# Mutations in a minibinder against a MIP18 family-like protein

The target is a MIP18 family-like domain-containing protein from Bacteria candidate phyla.

Target sequence: MRTEEEVIEILQMIIDPEVAMDIWTLGLVRKINIIDEKNICFVITYTSQMCPAGPAIQEAIRNEMLNIGFEHATIEVTFDPPWTMPEALKTMMGL

Starting binder sequence: MREEDLKAIKKIREVFEENKGKLSEEAKKQVQVLLENSENYSIEELALEVLIVAFSYRMEAEKDGASKEVIEALEKLEEAVREILKELQ

Computed backbone of the complex, before any changes:
């Protein structure tokens, strides 16, 4: 069964095409729920509610999960709470 | 739109226009798209998105050994946007 750490490593390779940074570092992934060997669920957000890159991000997550052996990847999108920049990223950016 | 928001957007555009000749075509294009679609963002959202783009391309430029001029142009854009974000508090 895949570990959460293995999934996180994959998420670190998925780039948000709007801002050229990976979705994990951006803090877009709120929850990873590995249900079993075939089924995984995510809760994600975007940097804004008007994110045109949203469908591309979702497709990339689904494809990468299929590539590592999942049969079903469910993605829920939420803006409650709204996205805020992760503290580690704020430090890197001098905020 | 508030006067302060328009002033912030103008500042971001000004710094971008002053430095865009030194940016990679890819970095220039991504910032242009954000600015051209500025009406779709709050000023805080827009500023954060521009900052993330500029930072991301600077990290890539430093890793790739890009010229000092390219790195400095990205740094100027980051600093201008960072100052705007601090003022929006």
């Amino acid at each position: 069964m895949r570990t959460e750490e293995e999934v996180i490593e994959i998420l670190q390779m998925i780039i948000d095409p709007e801002v050229a940074m990976d979705i994990w570092t951006l803090g877009l992934v709120r929850k990873i729920n590995i249900i079993d060997e075939k089924n995984i669920c995510f809760v994600i957000t975007y940097t804004s509610q008007m994110c045109p890159a949203g469908p591309a991000i979702q497709e990339a997550i689904r494809n990468e999960m299929l590539n590592i052996g999942f049969e079903h990847a469910t993605i829920e999108v939420t803006f409650d709470p709204p996205w805020t920049m992760p503290e580690a990223l704020k430090t890197m950016m001098g905020l | 739109m508030r006067e302060e928001d328009l002033k912030a957007i103008k500042k971001i555009r000004e710094v971008f226009e002053e430095n865009k000749g030194k940016l990679s075509e890819e970095a220039k294009k991504q910032v242009q798209v954000l600015l051209e679609n500025s009406e779709n963002y709050s000023i805080e959202e827009l500023a954060l998105e521009v900052l993330i783009v500029a930072f991301s391309y600077r990290m890539e430029a430093e890793k790739d050994g890009a010229s000092k001029e390219v790195i400095e142009a990205l740094e100027k854009l980051e600093e201008a946007v960072r100052e705007i974000l601090k003022e929006l508090q």

All structures and binding effects described here are predicted by computation rather than measured.

## 1. E49H

Binder E49, in helix 3, touches target V19 and hydrogen-bonds to T47, with its negative charge close to that of target E18. The variant is predicted to bind far better than the starting design and becomes the running best. H49 keeps the hydrogen bond and lies against target E18, V19 and T47. The gain probably comes from relieving charge repulsion while retaining a polar partner for T47.

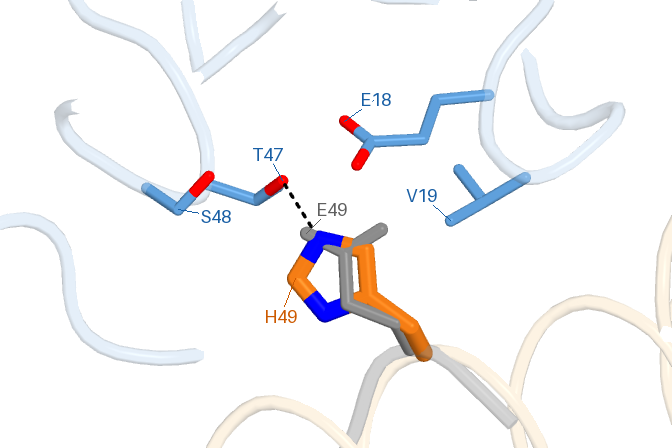
E49H beside target E18, V19, T47 and S48, with the old side chain gray, the new one orange and target residues blue. The close-ups each come from a single predicted structure, whose polar contacts are dashed; some don't hold up in repeat predictions, and the text doesn't count them.

## 2. L48N

Binder L48, in helix 3, only grazes target W83, M85 and L95. The L48N form is predicted to perform better than the running best and is carried forward. N48 settles against target M85. Binder H49 gains a hydrogen bond to target E18, while binder S56 loses one to the V19 backbone. These small shifts do not clearly explain the gain.

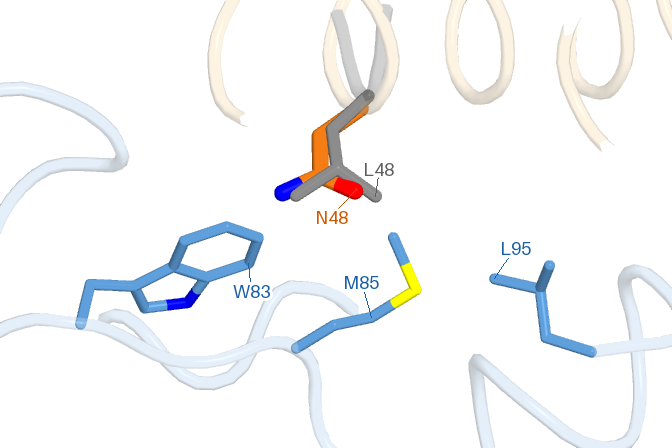
L48N with target W83, M85 and L95.

## 3. L34H and S56V

Binder L34, in helix 2, now only brushes target E18, while S56, in helix 3, touches target A20 and hydrogen-bonds to its backbone. With both mutations, the design ends up a stronger predicted binder, and both are kept.

H34 contacts target E18 and hydrogen-bonds to its backbone, and V56 covers target A20 and M21. Binder N48 reaches target W83, although H49 loses its bond to E18 and Y57 leaves A20. Valine plausibly suits this nonpolar patch, but either mutation could supply the gain.

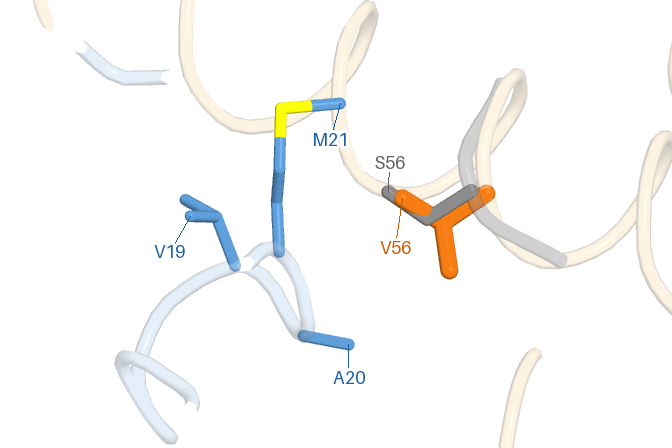
S56V with target V19, A20 and M21.

## 4. N48A, H49F, I52T and F55Y

All four positions lie in helix 3. N48 touches target W83 and M85, and H49 meets target E18, V19 and T47. I52 sits against target V19, M21, L26 and M85, and F55 against target M21, M92 and M93.

The variant is expected to be far less able to bind and is dropped. No reliable binding arrangement emerges, so new contacts cannot be assigned. Losing the hydrogen-bonding group at 49 and making 52 and 55 more polar could each contribute.

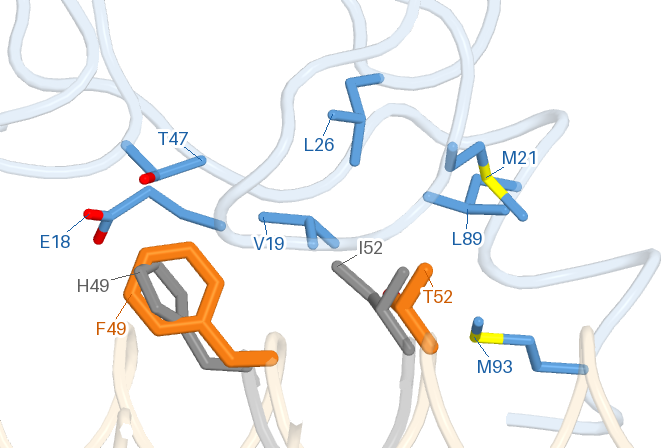
I52T and H49F with target E18, V19, M21, L26, T47, L89 and M93.

## 5. Q30L, V53I, K76R and R82K

Binder Q30, in helix 2, hydrogen-bonds to the backbone of target P17 and E18, and V53, in helix 3, touches target V19. In helix 4, K76 has no lasting target contact, while R82 bonds to the target M93 backbone and touches G94 and L95. Of the variant and the running best, the better predicted binder is the variant, which takes over.

L30 lies against target E18 and V19, I53 stays on V19, and R76 remains uninvolved. K82 retains target M93 and L95. Binder Y57 regains target A20, while H34 loses its backbone bond and binder L85 leaves target L95. More nonpolar cover around V19 may help, though no mutation is isolated.

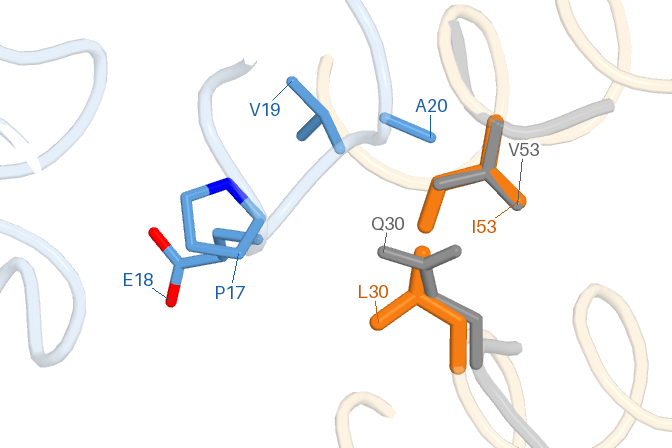
Q30L and V53I with target P17, E18, V19 and A20.

## 6. E45D

Binder E45, in helix 3, touches target S48 and hydrogen-bonds to the target Q49 backbone. The E45D form performs on a par with the running best in the prediction and is not adopted. The shorter D45 keeps S48 but loses the bond, which therefore seems dispensable. Binder L30 leaves target E18 and V19, and binder L85 regains target L95.

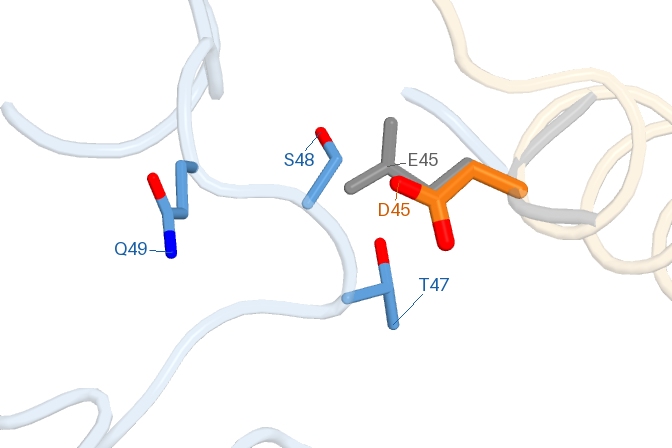
E45D with target T47, S48 and Q49.

## 7. H49N and V50I

Binder H49 touches target E18, V19 and T47 and hydrogen-bonds to T47; its neighbor V50 makes no consistent target contact. With both mutations, modelled binding stays about the same, and the running best stands. N49 hydrogen-bonds to target E18 and T47 and touches V19, I50 stays uninvolved, and binder L30 loses its contacts. Asparagine apparently fills the same neutral, polar role as histidine.

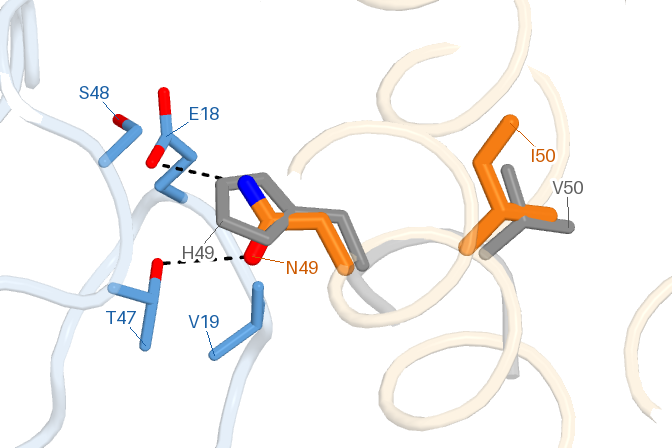
H49N and V50I with target E18, V19, T47 and S48.

## 8. E39S, N40K, I53V and M59L

Binder E39 in helix 2 and M59 in helix 3 do not consistently reach the target. N40 grazes target M50, and I53 touches target V19. The variant is expected to be about as able to bind as the running best and is not kept. The contacts are essentially unchanged, suggesting that valine covers V19 adequately and that the other positions are peripheral.

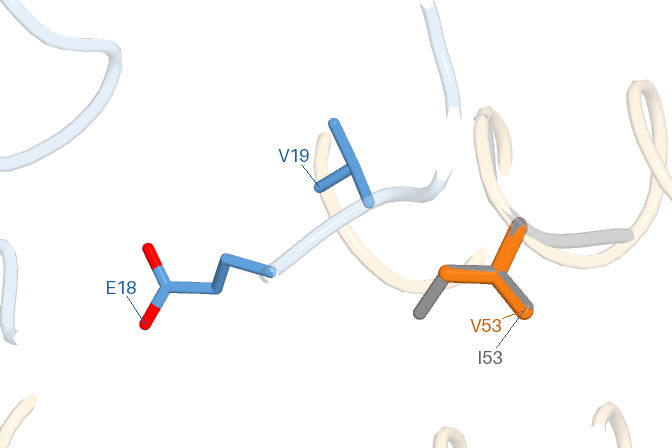
I53V with target E18 and V19.

## 9. N40H

Binder N40, in helix 2, has only a marginal contact with target M50. Neither the variant nor the running best is the better predicted binder, so N40 stays. H40 likewise only skims M50, and the position probably lies too far out to matter much.

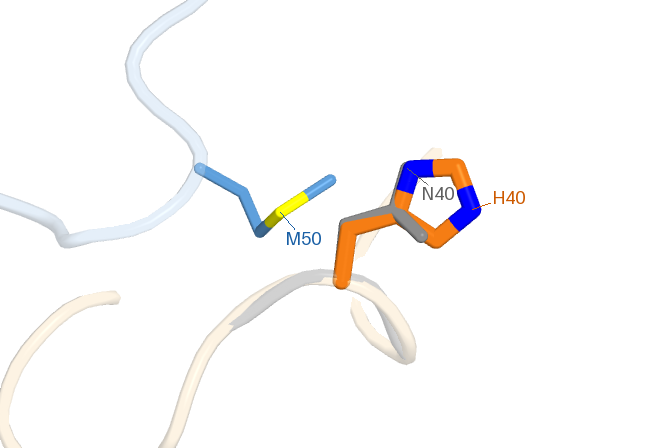
N40H with target M50.

## 10. I53Y

Binder I53 rests against target V19. The I53Y form is predicted to perform worse than the running best and is dropped. Y53 still touches V19, while binder L30 loses target E18 and V19. That loss carries no evident cost in steps 6 and 7, so the likelier cause is a poor fit of the bulky ring where valine or isoleucine serves.

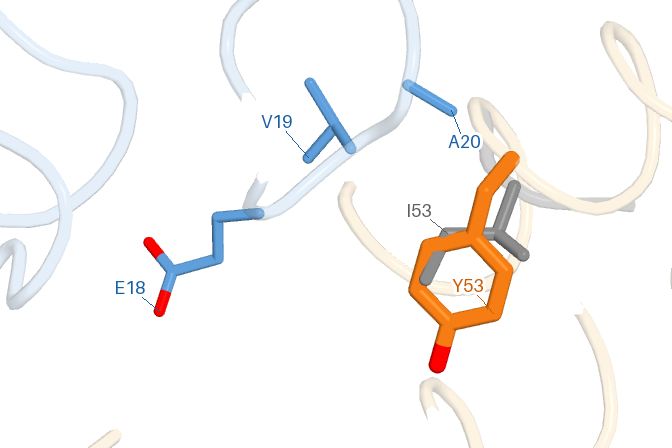
I53Y with target E18, V19 and A20.

## 11. N48Q and V50I

Binder N48 touches target W83 and M85, while V50 has no regular target partner. With both mutations, predicted binding is much like that of the running best, which is retained. Q48 keeps only M85, and I50 remains uninvolved. Binder E45 loses its bond to target Q49, and binder L85 gains target L95. Either amide seems acceptable at 48.

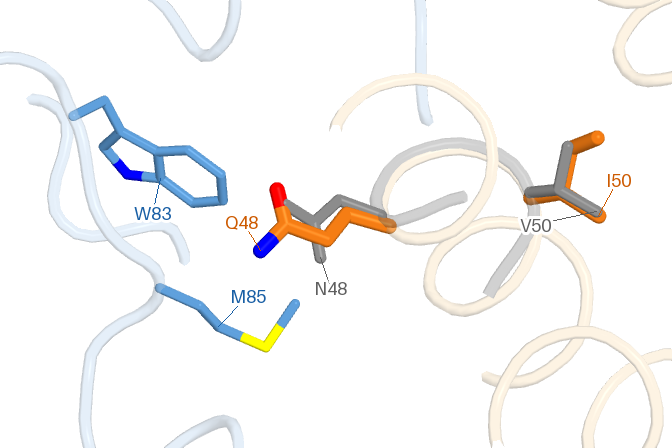
N48Q and V50I with target W83 and M85.

## 12. V81Q

Binder V81, in helix 4, makes no persistent target contact. The mutation is expected to leave the binder about as able to bind and is not adopted. Q81 also stays clear of the target, which probably explains the indifference.

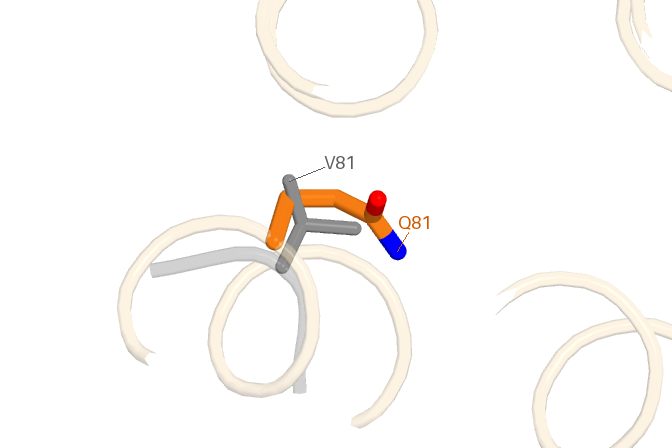
V81Q, with no target residue close enough to be drawn.

## 13. L51M

Binder L51, in helix 3, lies against target M93 and L95. Neither the variant nor the running best comes out ahead in predicted binding, so L51 remains. M51 holds the same contacts, and binder L85 also reaches target L95. This greasy patch appears to accept either flexible hydrophobic side chain.

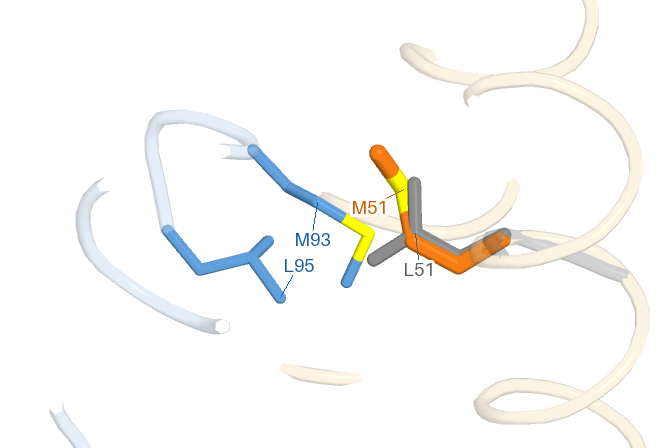
L51M with target M93 and L95.

## 14. H49Y, I52L, F55W and V56K

Along helix 3, H49 meets target E18, V19 and T47, and I52 meets target V19, M21, L26, M85 and M93. F55 touches target M21, M92 and M93, and V56 touches target A20 and M21. The combined form is predicted to perform far worse than the running best and is discarded.

Y49 hydrogen-bonds to target T47 and S48 but leaves E18. L52 adds target L89, W55 keeps the same partners, and K56 trades nonpolar contact for a bond to the target A20 backbone. Binder H34 bonds to the target E18 backbone, but binder Y41 loses its hydrogen bond to E18 and its contacts with E18 and S48. Larger rings and a charge beside a nonpolar patch may all contribute.

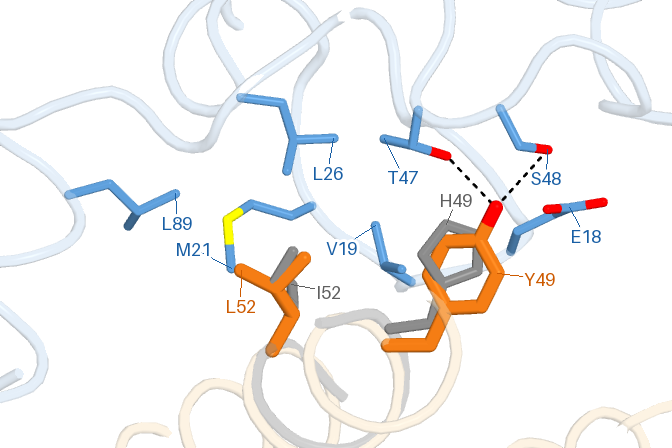
I52L and H49Y with target E18, V19, M21, L26, T47, S48 and L89.

## 15. E45F and L85I

Binder E45 touches target S48 and bonds to the Q49 backbone, while binder L85, in helix 4, has no stable target contact. With both mutations, the design ends up a weaker predicted binder and is dropped. F45 touches S48 without the bond, and I85 reaches target L95. Binder L30 loses target E18 and V19, and H34 loses E18. A hydrophobic ring may suit this polar loop poorly, though L85I could share responsibility.

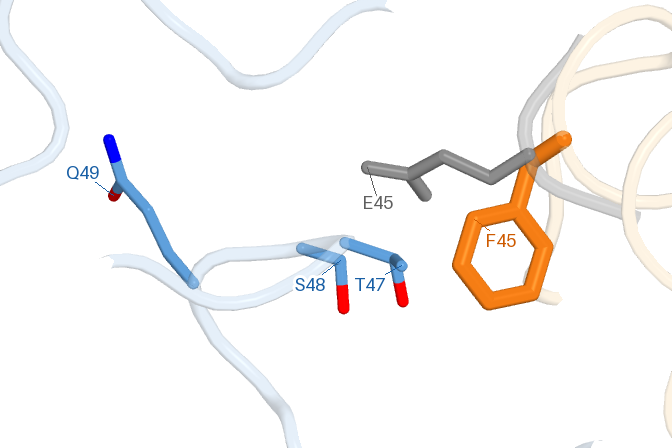
E45F with target T47, S48 and Q49.

## 16. H49L and F55Y

Binder H49 bonds to target T47 and touches E18 and V19, while F55 lies against target M21, M92 and M93. The variant is expected to be less able to bind and is not kept.

L49 retains only V19, whereas Y55 keeps the methionines. Binder Y41 loses target E18 and E45 loses its bond to target Q49, although H34 bonds to the E18 backbone. Leucine's inability to hydrogen-bond is a likely cost, but the hydroxyl at 55 may also matter.

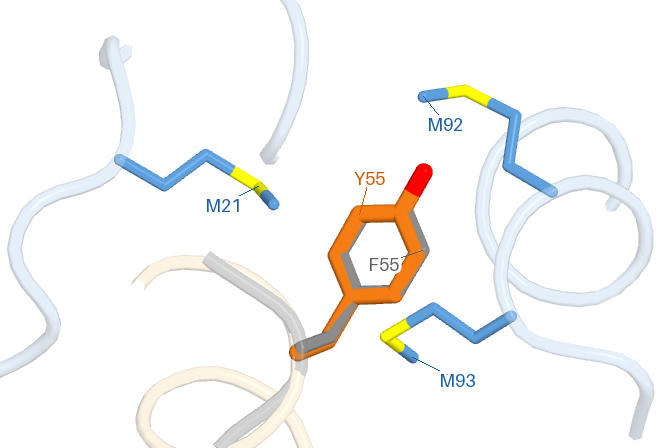
F55Y with target M21, M92 and M93.

## 17. H49L and K82Y

Binder H49 contacts target E18, V19 and T47, while K82 bonds to the target M93 backbone and touches L95. Of the variant and the running best, the better predicted binder is the running best, which stays.

L49 again keeps only V19, and Y82 keeps only L95. Binder Y41 again loses target E18 as H34 bonds to its backbone. Binder N48 leaves target M85, and I52 gains W83. The repeated pattern implicates H49L without isolating it.

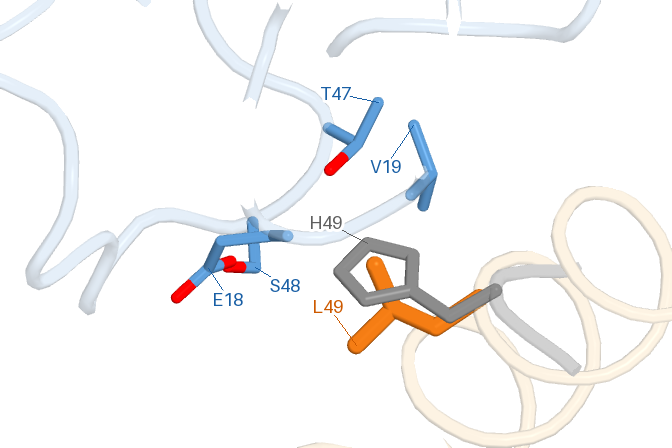
H49L with target E18, V19, T47 and S48.

## 18. N48I, I53L, F55M and K82L

Binder N48 touches target W83 and M85, I53 touches target V19, and F55 touches target M21, M92 and M93. K82 meets target L95 and the M93 backbone. This form is predicted to perform worse than the running best and is set aside.

I48 and L53 keep the same partners, but M55 loses target M21 and L82 cannot form the backbone bond. Binder L30 loses its contacts, and E45 its bond to target Q49. The changes at 55 and 82 are plausible, unseparated causes.

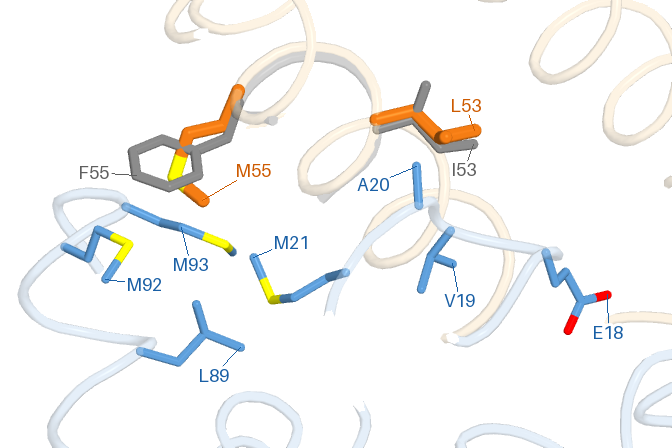
F55M and I53L with target E18, V19, A20, M21, L89, M92 and M93.

## 19. E45R

Binder E45 lies against target S48 and bonds to the Q49 backbone. Swap in arginine and the design ends up a weaker predicted binder, so E45 stays. R45 touches and hydrogen-bonds to target S48, binder H34 bonds to the target E18 backbone, and binder L85 reaches target L95. However, binder Y41 loses both E18 and S48, suggesting that the long cationic side chain displaces a more useful interaction.

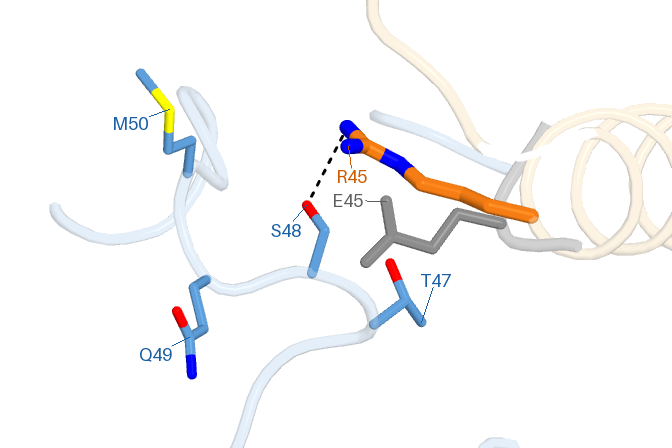
E45R with target T47, S48 and Q49.

## The best design and what the target favors

The best design comes from step 5 and carries Q30L, L34H, L48N, E49H, V53I, S56V, K76R and R82K. It has a confidently modelled interface and is predicted to bind far better than the start.

Final binder sequence: MREEDLKAIKKIREVFEENKGKLSEEAKKLVQVHLENSENYSIEELANHVLIIAFVYRMEAEKDGASKEVIEALERLEEAVKEILKELQ

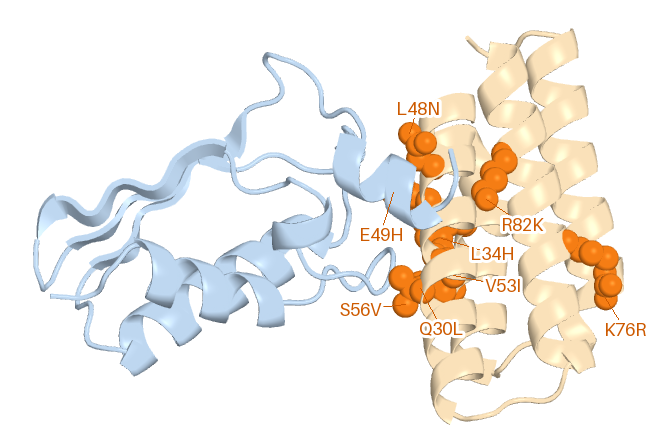
The final complex, with the target pale blue, the binder pale orange and side chains that differ from the start as orange spheres.

The predictions favor an interface carried by binder helix 3. The clearest preference is at 49, where a neutral hydrogen-bonding side chain, histidine or apparently asparagine, suits target E18 and T47. The remaining core is hydrophobic: I52 and F55 against the target's methionine-rich patch, leucine or methionine at 51, valine or isoleucine at 53, and valine at 56. Support for 52, 55 and 56 comes only from contacts and combined mutations.

At the edges, the predictions favor an amide at 48, glutamate or aspartate at 45, and lysine or arginine at 82 to bond to the target M93 backbone. Binder L30, H34 and Y41 surround target E18, and every variant with a modelled loss of the Y41 hydrogen bond fares worse. Binder positions 40, 50 and 81 show little influence.

The predictions disfavor glutamate at 49, tyrosine at 53 and arginine at 45. Combinations that place leucine, phenylalanine or tyrosine at 49, or phenylalanine at 45, also lose predicted binding.